# Editing a minibinder against an ASCH domain protein

The site on this ASCH domain-containing protein from Hyphomicrobiales posed a mixed chemical problem. Its loops and strands presented positively charged arginines, aromatic rings and exposed backbone groups, so a binder had to cover nonpolar surface without leaving polar atoms buried and unpaired. The starting design was a largely helical minibinder of 94 residues. All structures and outcomes described here were computed, and none was tested by experiment.

Target sequence: MRVISVWNPYASLLVHGHKLVETRGFPAPKGLIGQRIGIASTKIVRPEQRDAMKDPVFARYYFETNLPRDIEELPNGYLLGTVLLHSCEPISEEDLEDVTEEEKVYGWWTEGRYAWRVREPDAFDDPVPVRGAQGIWTLPDAVVLPFPRTQAA

Starting binder sequence: MRPLTSEAAVVELLEELKDYAERQIREKYGEGYPQPDYSNEDLMQVAEVMLEKSGAPRTPEAISQAVLEAVIEVFFDEPEDRAAFRAAVERDFQ

Predicted structure:
Amino acid sequence: MRVISVWNPYASLLVHGHKLVETRGFPAPKGLIGQRIGIASTKIVRPEQRDAMKDPVFARYYFETNLPRDIEELPNGYLLGTVLLHSCEPISEEDLEDVTEEEKVYGWWTEGRYAWRVREPDAFDDPVPVRGAQGIWTLPDAVVLPFPRTQAA
Amino acid sequence: MRPLTSEAAVVELLEELKDYAERQIREKYGEGYPQPDYSNEDLMQVAEVMLEKSGAPRTPEAISQAVLEAVIEVFFDEPEDRAAFRAAVERDFQ
Repeated sequence: MRVISVWNPYASLLVHGHKLVETRGFPAPKGLIGQRIGIASTKIVRPEQRDAMKDPVFARYYFETNLPRDIEELPNGYLLGTVLLHSCEPISEEDLEDVTEEEKVYGWWTEGRYAWRVREPDAFDDPVPVRGAQGIWTLPDAVVLPFPRTQAA
Repeated sequence: MRPLTSEAAVVELLEELKDYAERQIREKYGEGYPQPDYSNEDLMQVAEVMLEKSGAPRTPEAISQAVLEAVIEVFFDEPEDRAAFRAAVERDFQ
């Protein structure tokens, strides 16, 4: 199973379905479009993650999610669940006009970056401890999952 | 960065840079740390994006620089790791 590493709280927001677009400076690999991918949270919590959670607009949307408000209470260094990577498009000026305020505060929305659009979030009841790599990586076979590795829907 | 004059030279540079990036990750984070998993095709897609954003003409030198930028972009999230890798490449890759 292919996995992407994402900072909390954004990783948790993805697998719980509150964040529907992952924004990146480059396009998703073509072979991943239409596939389920794992979402892993990074182990180390950076000051930038804490600062983002202090933003009043972020806090307004985040507090309605019922996710832990203290980032240290989120699972950090875990495979949190899976999402369907539905599509990937470059971010256009028209996208910026149509994107919701909630998605804007959950991402980095600038023309020329890429919108990795996800669907069908599936958060594990029990997140699996992993040492996540940077970027996109392959889950080691030794990692035990709460379901078969076939990833077929 | 050395100029790239063929598709085979591009693939060779990609593989050399991937190996060097993986070594830097292992040295800093340890042998058990999972490595980024990108195909040469995926990295070339990113390199084409880097070349387009740079506005540089499609010269052998610009292509080799775009390949470097692609590896940096997808292998490293942390600014200090990116800077260390760039410096190491400038030192060791003529």

Every edit was made in the binder, and each mutant was compared with the current lead, the best design up to that point.

1. The edit Y33R replaced a loop tyrosine that hydrogen-bonded to the backbone of target G132 and rested against target A133. Compared with the starting design, it produced tighter predicted binding and became the current lead. The arginine kept the hydrogen bond, and binder P36 took over the contact with A133, although binder D77 lost its backbone bond to target Q134. A flexible side chain may have let the loop settle more comfortably.

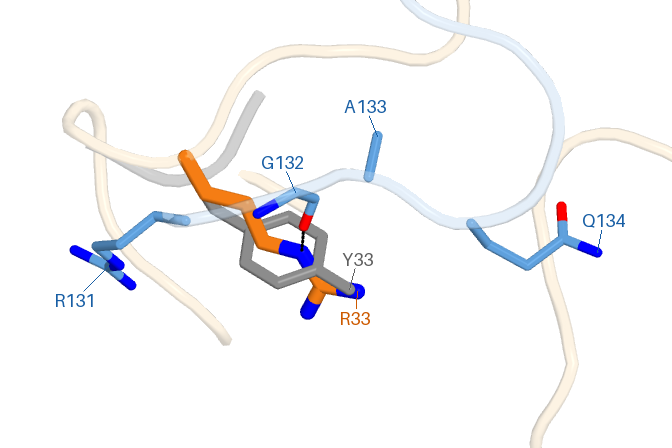
Y33R beside target R131, G132, A133 and Q134, with the old side chain gray, the new one orange and target residues blue. Dashes in these pictures mark polar contacts in a single prediction; only those that persist from model to model count as bonds in the text.

2. Q35Y changed a loop glutamine that only grazed target A133 and W137. Once it was made, the binder was expected to grip about as tightly as the current lead, which stayed in place. The tyrosine also remained at the fringe of the interface, apparently burying little new surface, and binder P34 lost contact with target R131.

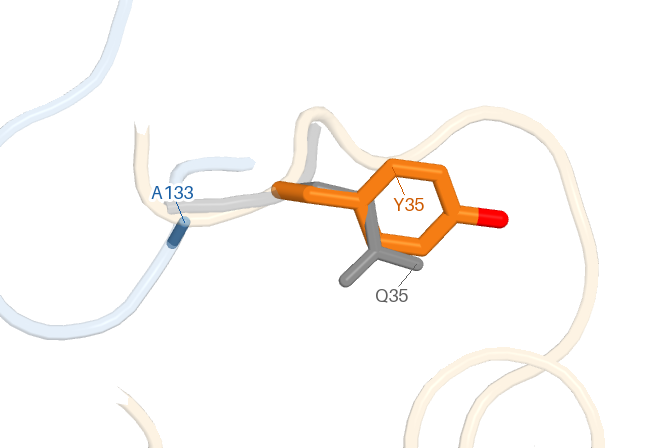
Q35Y near target A133.

3. F75Y added a hydroxyl to a phenylalanine in helix 3 that had marginal contact with target Q134. Following this edit, predicted binding was essentially unaltered, and F75 was retained. The contact stayed marginal, suggesting that the hydroxyl found no useful partner.

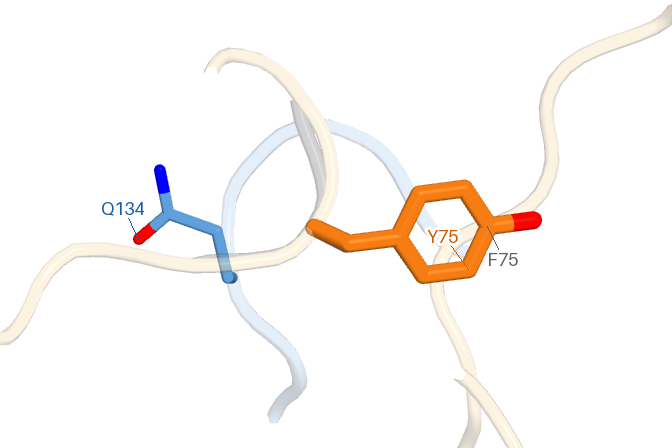
F75Y near target Q134.

4. Q35Y was next combined with E78Y. Binder Q35 skimmed target A133 and W137, while the loop residue E78 formed a salt bridge with target R46. This mutant was predicted to be affinity-enhancing, and both edits entered the current lead. Y78 lay against target W7, R46 and Q134, binder E80 took up the salt bridge to R46, and binder D77 regained its bond to Q134. Binder R33, however, lost its bond to target G132 and approached the like charge of target R131. Since Q35Y alone had been neutral, E78Y probably supplied the gain, its ring covering surface that a glutamate could not.

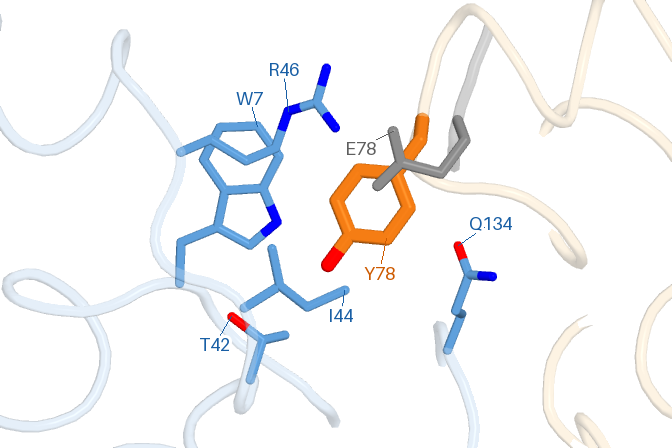
E78Y among target W7, T42, I44, R46 and Q134.

5. V46L enlarged a valine in helix 2 that sat against target F26. Next to the current lead, the mutant was predicted to bind worse, and it was set aside. Leucine touched the same ring, so the contacts did not explain the loss, though the space may have suited a shorter side chain.

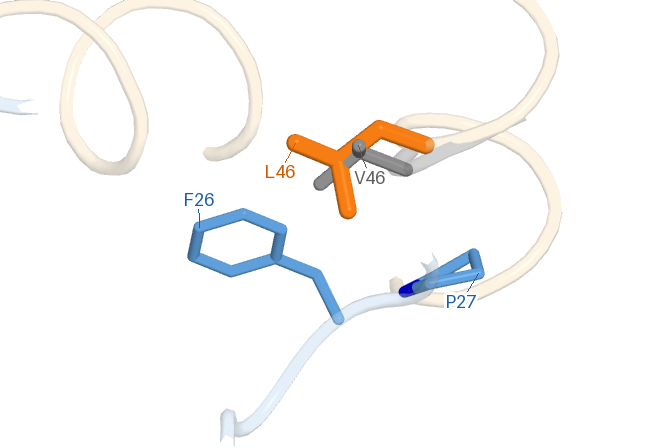
V46L beside target F26 and P27.

6. P36S replaced the loop proline resting on target A133. Compared with the current lead, it produced much looser binding in the model and was discarded. Serine only brushed target A133, Q134, I136 and W137, and neighboring contacts shifted. Proline restricts backbone rotation, so its removal plausibly cost both a snug nonpolar contact and a preformed loop shape.

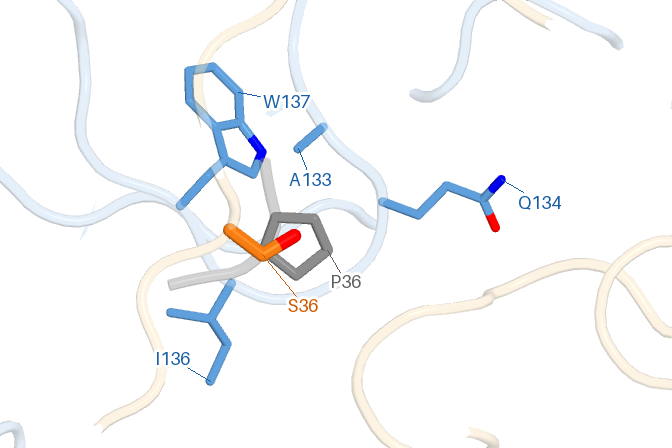
P36S with target A133, Q134, I136 and W137.

7. Y35K and D42M altered a tyrosine at the edge of target A133, I136 and W137, and an aspartate in helix 2 that touched target P29. With both made, the binder was expected to grip far more loosely than the current lead, and neither was kept. M42 reached target F26 as well as P29, but K35 grazed only W137, and binder P36 lost its contact with A133. A disturbed loop may have outweighed the added nonpolar contact, although neither edit could be blamed individually.

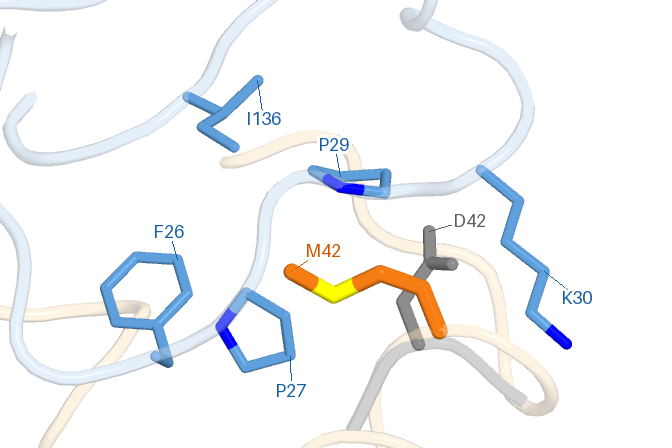
D42M with target F26, P27, P29, K30 and I136.

8. P36A and Y78E removed the proline on target A133 and the tyrosine against target W7, R46 and Q134. Following these edits, predicted binding was greatly reduced, and the current lead stood. A36 made a backbone hydrogen bond with target I136, and E78 bonded to R46 and Q134, but binder D37 lost its contacts with target W137 and T138. The new polar bonds apparently did not repay what was lost, and either edit could have contributed.

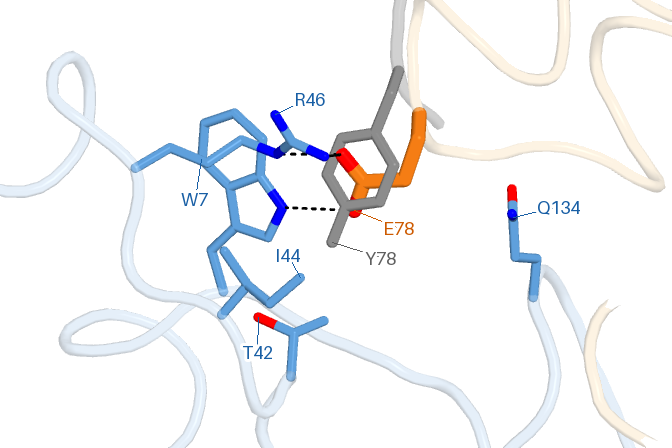
Y78E among target W7, T42, I44, R46 and Q134.

9. Y35H put a smaller ring in place of the tyrosine that lightly touched target A133, I136 and W137. The mutant was computed to be affinity-lowering and was dropped. Histidine made similarly faint contacts, with target T138 in place of I136, while binder R33 and D81 gained hydrogen bonds. These contacts offered no clear reason for the decline.

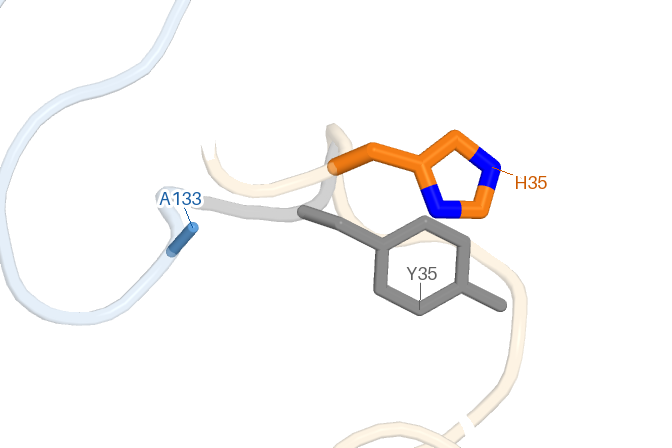
Y35H near target A133.

10. F76N exchanged a loop phenylalanine, scarcely in contact with target Q134, for a small polar residue. Next to the current lead, this mutant was predicted to bind far worse, so F76 stayed. Asparagine made the same slight contact, leaving the result unexplained at the interface. The ring may instead have supported the binder's own structure.

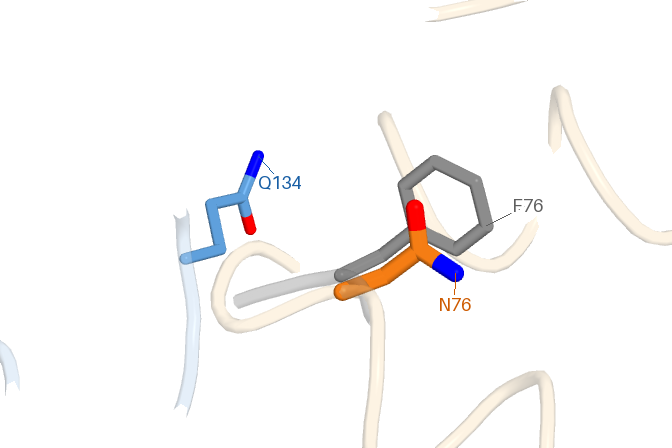
F76N near target Q134.

11. E73L removed the charge from a residue in helix 3 that leaned on target F26. It produced predicted binding roughly equivalent to that of the current lead and was not adopted. Leucine kept the contact, while binder D77 and D81 gained hydrogen bonds to target G135 and Q134, respectively. The hydrocarbon part of glutamate probably served F26 about as well as leucine did.

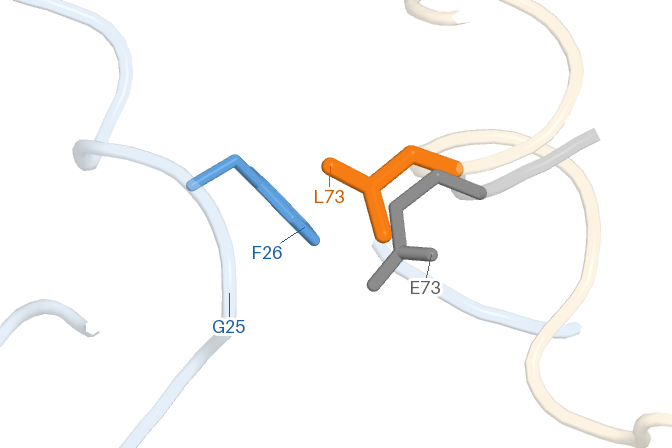
E73L beside target G25 and F26.

12. F76I placed a branched aliphatic side chain where phenylalanine had skimmed target Q134. Once this edit was made, the binder was expected to hold the target much more loosely than the current lead, and it was rejected. Isoleucine also skimmed Q134, and binder Y38 lost its hydrogen bond to the backbone of target I136. Together with F76N, this suggested that the position needed the size or shape of the ring, beyond simple hydrophobicity.

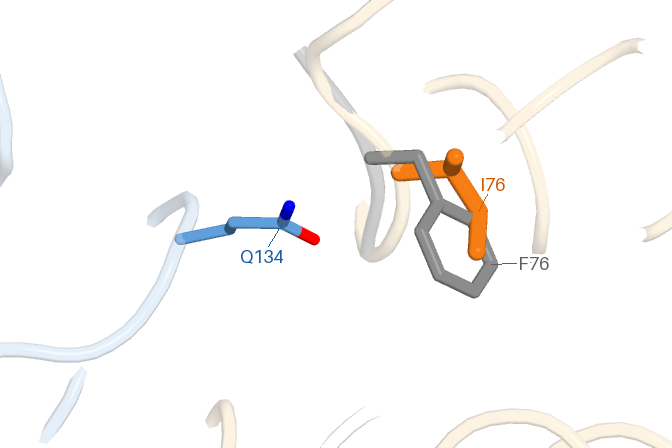
F76I near target Q134.

13. V74T swapped a methyl for a hydroxyl on a valine in helix 3 that contacted target F26. Following the edit, predicted binding was enhanced, and the mutant became the current lead. Threonine still met F26. Binder D77 gained a salt bridge with target R24, binder Q45 reached target K30, and binder R33 recovered its bond to target G132, while binder D37 lost its salt bridge with target R2. The benefit may have come from a small reseating of the interface.

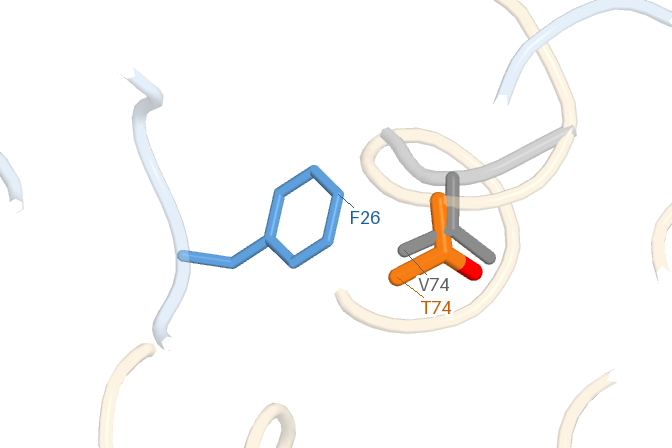
V74T beside target F26.

14. P36K and D37A changed adjacent loop residues. P36 rested on target A133, while D37 lay against target W137, hydrogen-bonded to target T138, and used its backbone to bond with target R2 and I136. The mutant was predicted to be strongly affinity-lowering and was discarded. K36 still touched A133 and bonded to the backbone of target Q134. A37 kept the backbone pairing with I136 but lost the bonds to R2 and T138. Those losses, a more flexible loop, or added positive charge near a basic surface could each have contributed.

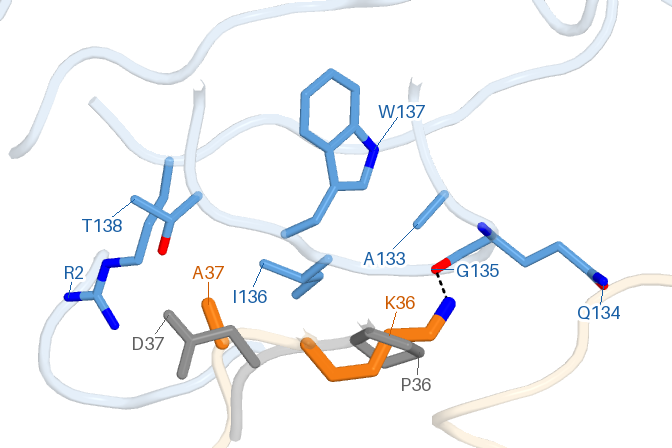
P36K and D37A with target R2 and the stretch from A133 to T138.

15. Y78E, now made alone, replaced the tyrosine that touched target W7, R46 and Q134 and bonded to Q134 through its backbone. Next to the current lead, the mutant bound worse in the model, so Y78 was retained. Glutamate offered only a salt bridge to R46, and binder R33, K53 and D77 lost polar contacts, although binder D37 regained its bridge to target R2. This supported the inference that a broad ring suited this patch better than a complementary charge.

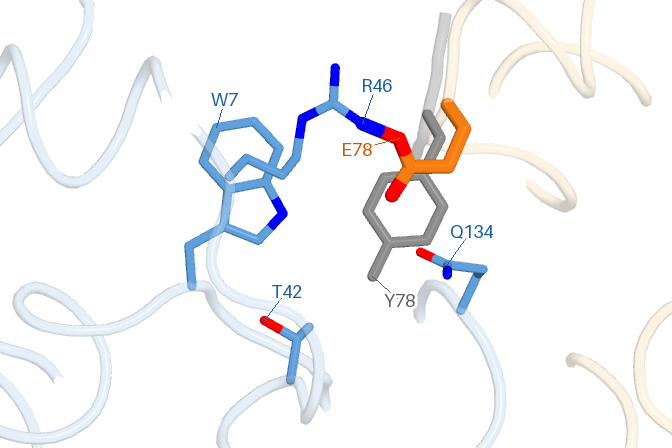
Y78E among target W7, T42, R46 and Q134.

16. M50F replaced a methionine in helix 2 that just reached target G25. It produced about the same predicted binding as the current lead and was not carried forward. Phenylalanine was equally peripheral, while binder K53 traded its hydrogen bond to G25 for closer contact with target G112. The position probably lay too far out for a ring to help.

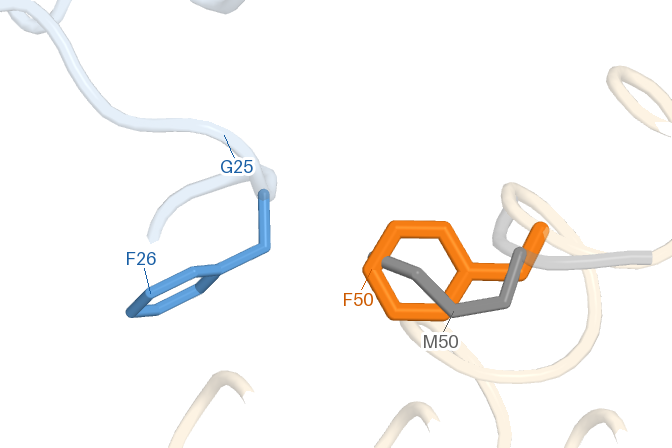
M50F near target G25 and F26.

The best design overall was mutant 13, which carried Y33R, Q35Y, V74T and E78Y. It was predicted to bind far better than the starting design, and its interface was modelled with confidence.

Final binder sequence: MRPLTSEAAVVELLEELKDYAERQIREKYGEGRPYPDYSNEDLMQVAEVMLEKSGAPRTPEAISQAVLEAVIETFFDYPEDRAAFRAAVERDFQ

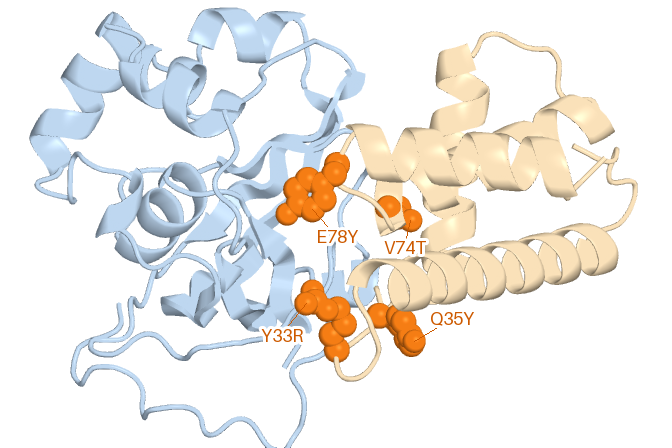
The final complex, with the target pale blue, the binder pale orange and the side chains that differ from the start shown as orange spheres.

The predictions favored a binder that engaged three parts of the target. Along target R131 to T138, they favored a loop with arginine at binder position 33, proline at 36, and D37 and Y38 supplying hydrogen bonds and nonpolar contact. Tyrosine at binder position 35 did better than histidine, though no better than the original glutamine when tested alone. Around target F26, they favored compact, β-branched side chains, valine at binder position 46 and threonine at 74, while position 73 accepted glutamate or leucine. Binder Q45, V49 and K53 extended this patch but were never varied. At target W7, R46 and Q134, they favored tyrosine at binder position 78, with the nearby acids D77 and E80 pairing with target R24 and R46.

The changes to avoid in the binder, according to the predictions, were leucine at 46, glutamate at 78, and above all the loss of P36 or F76. Both of these residues may have held the binding loops in shape, and F76 mattered even though it hardly met the target.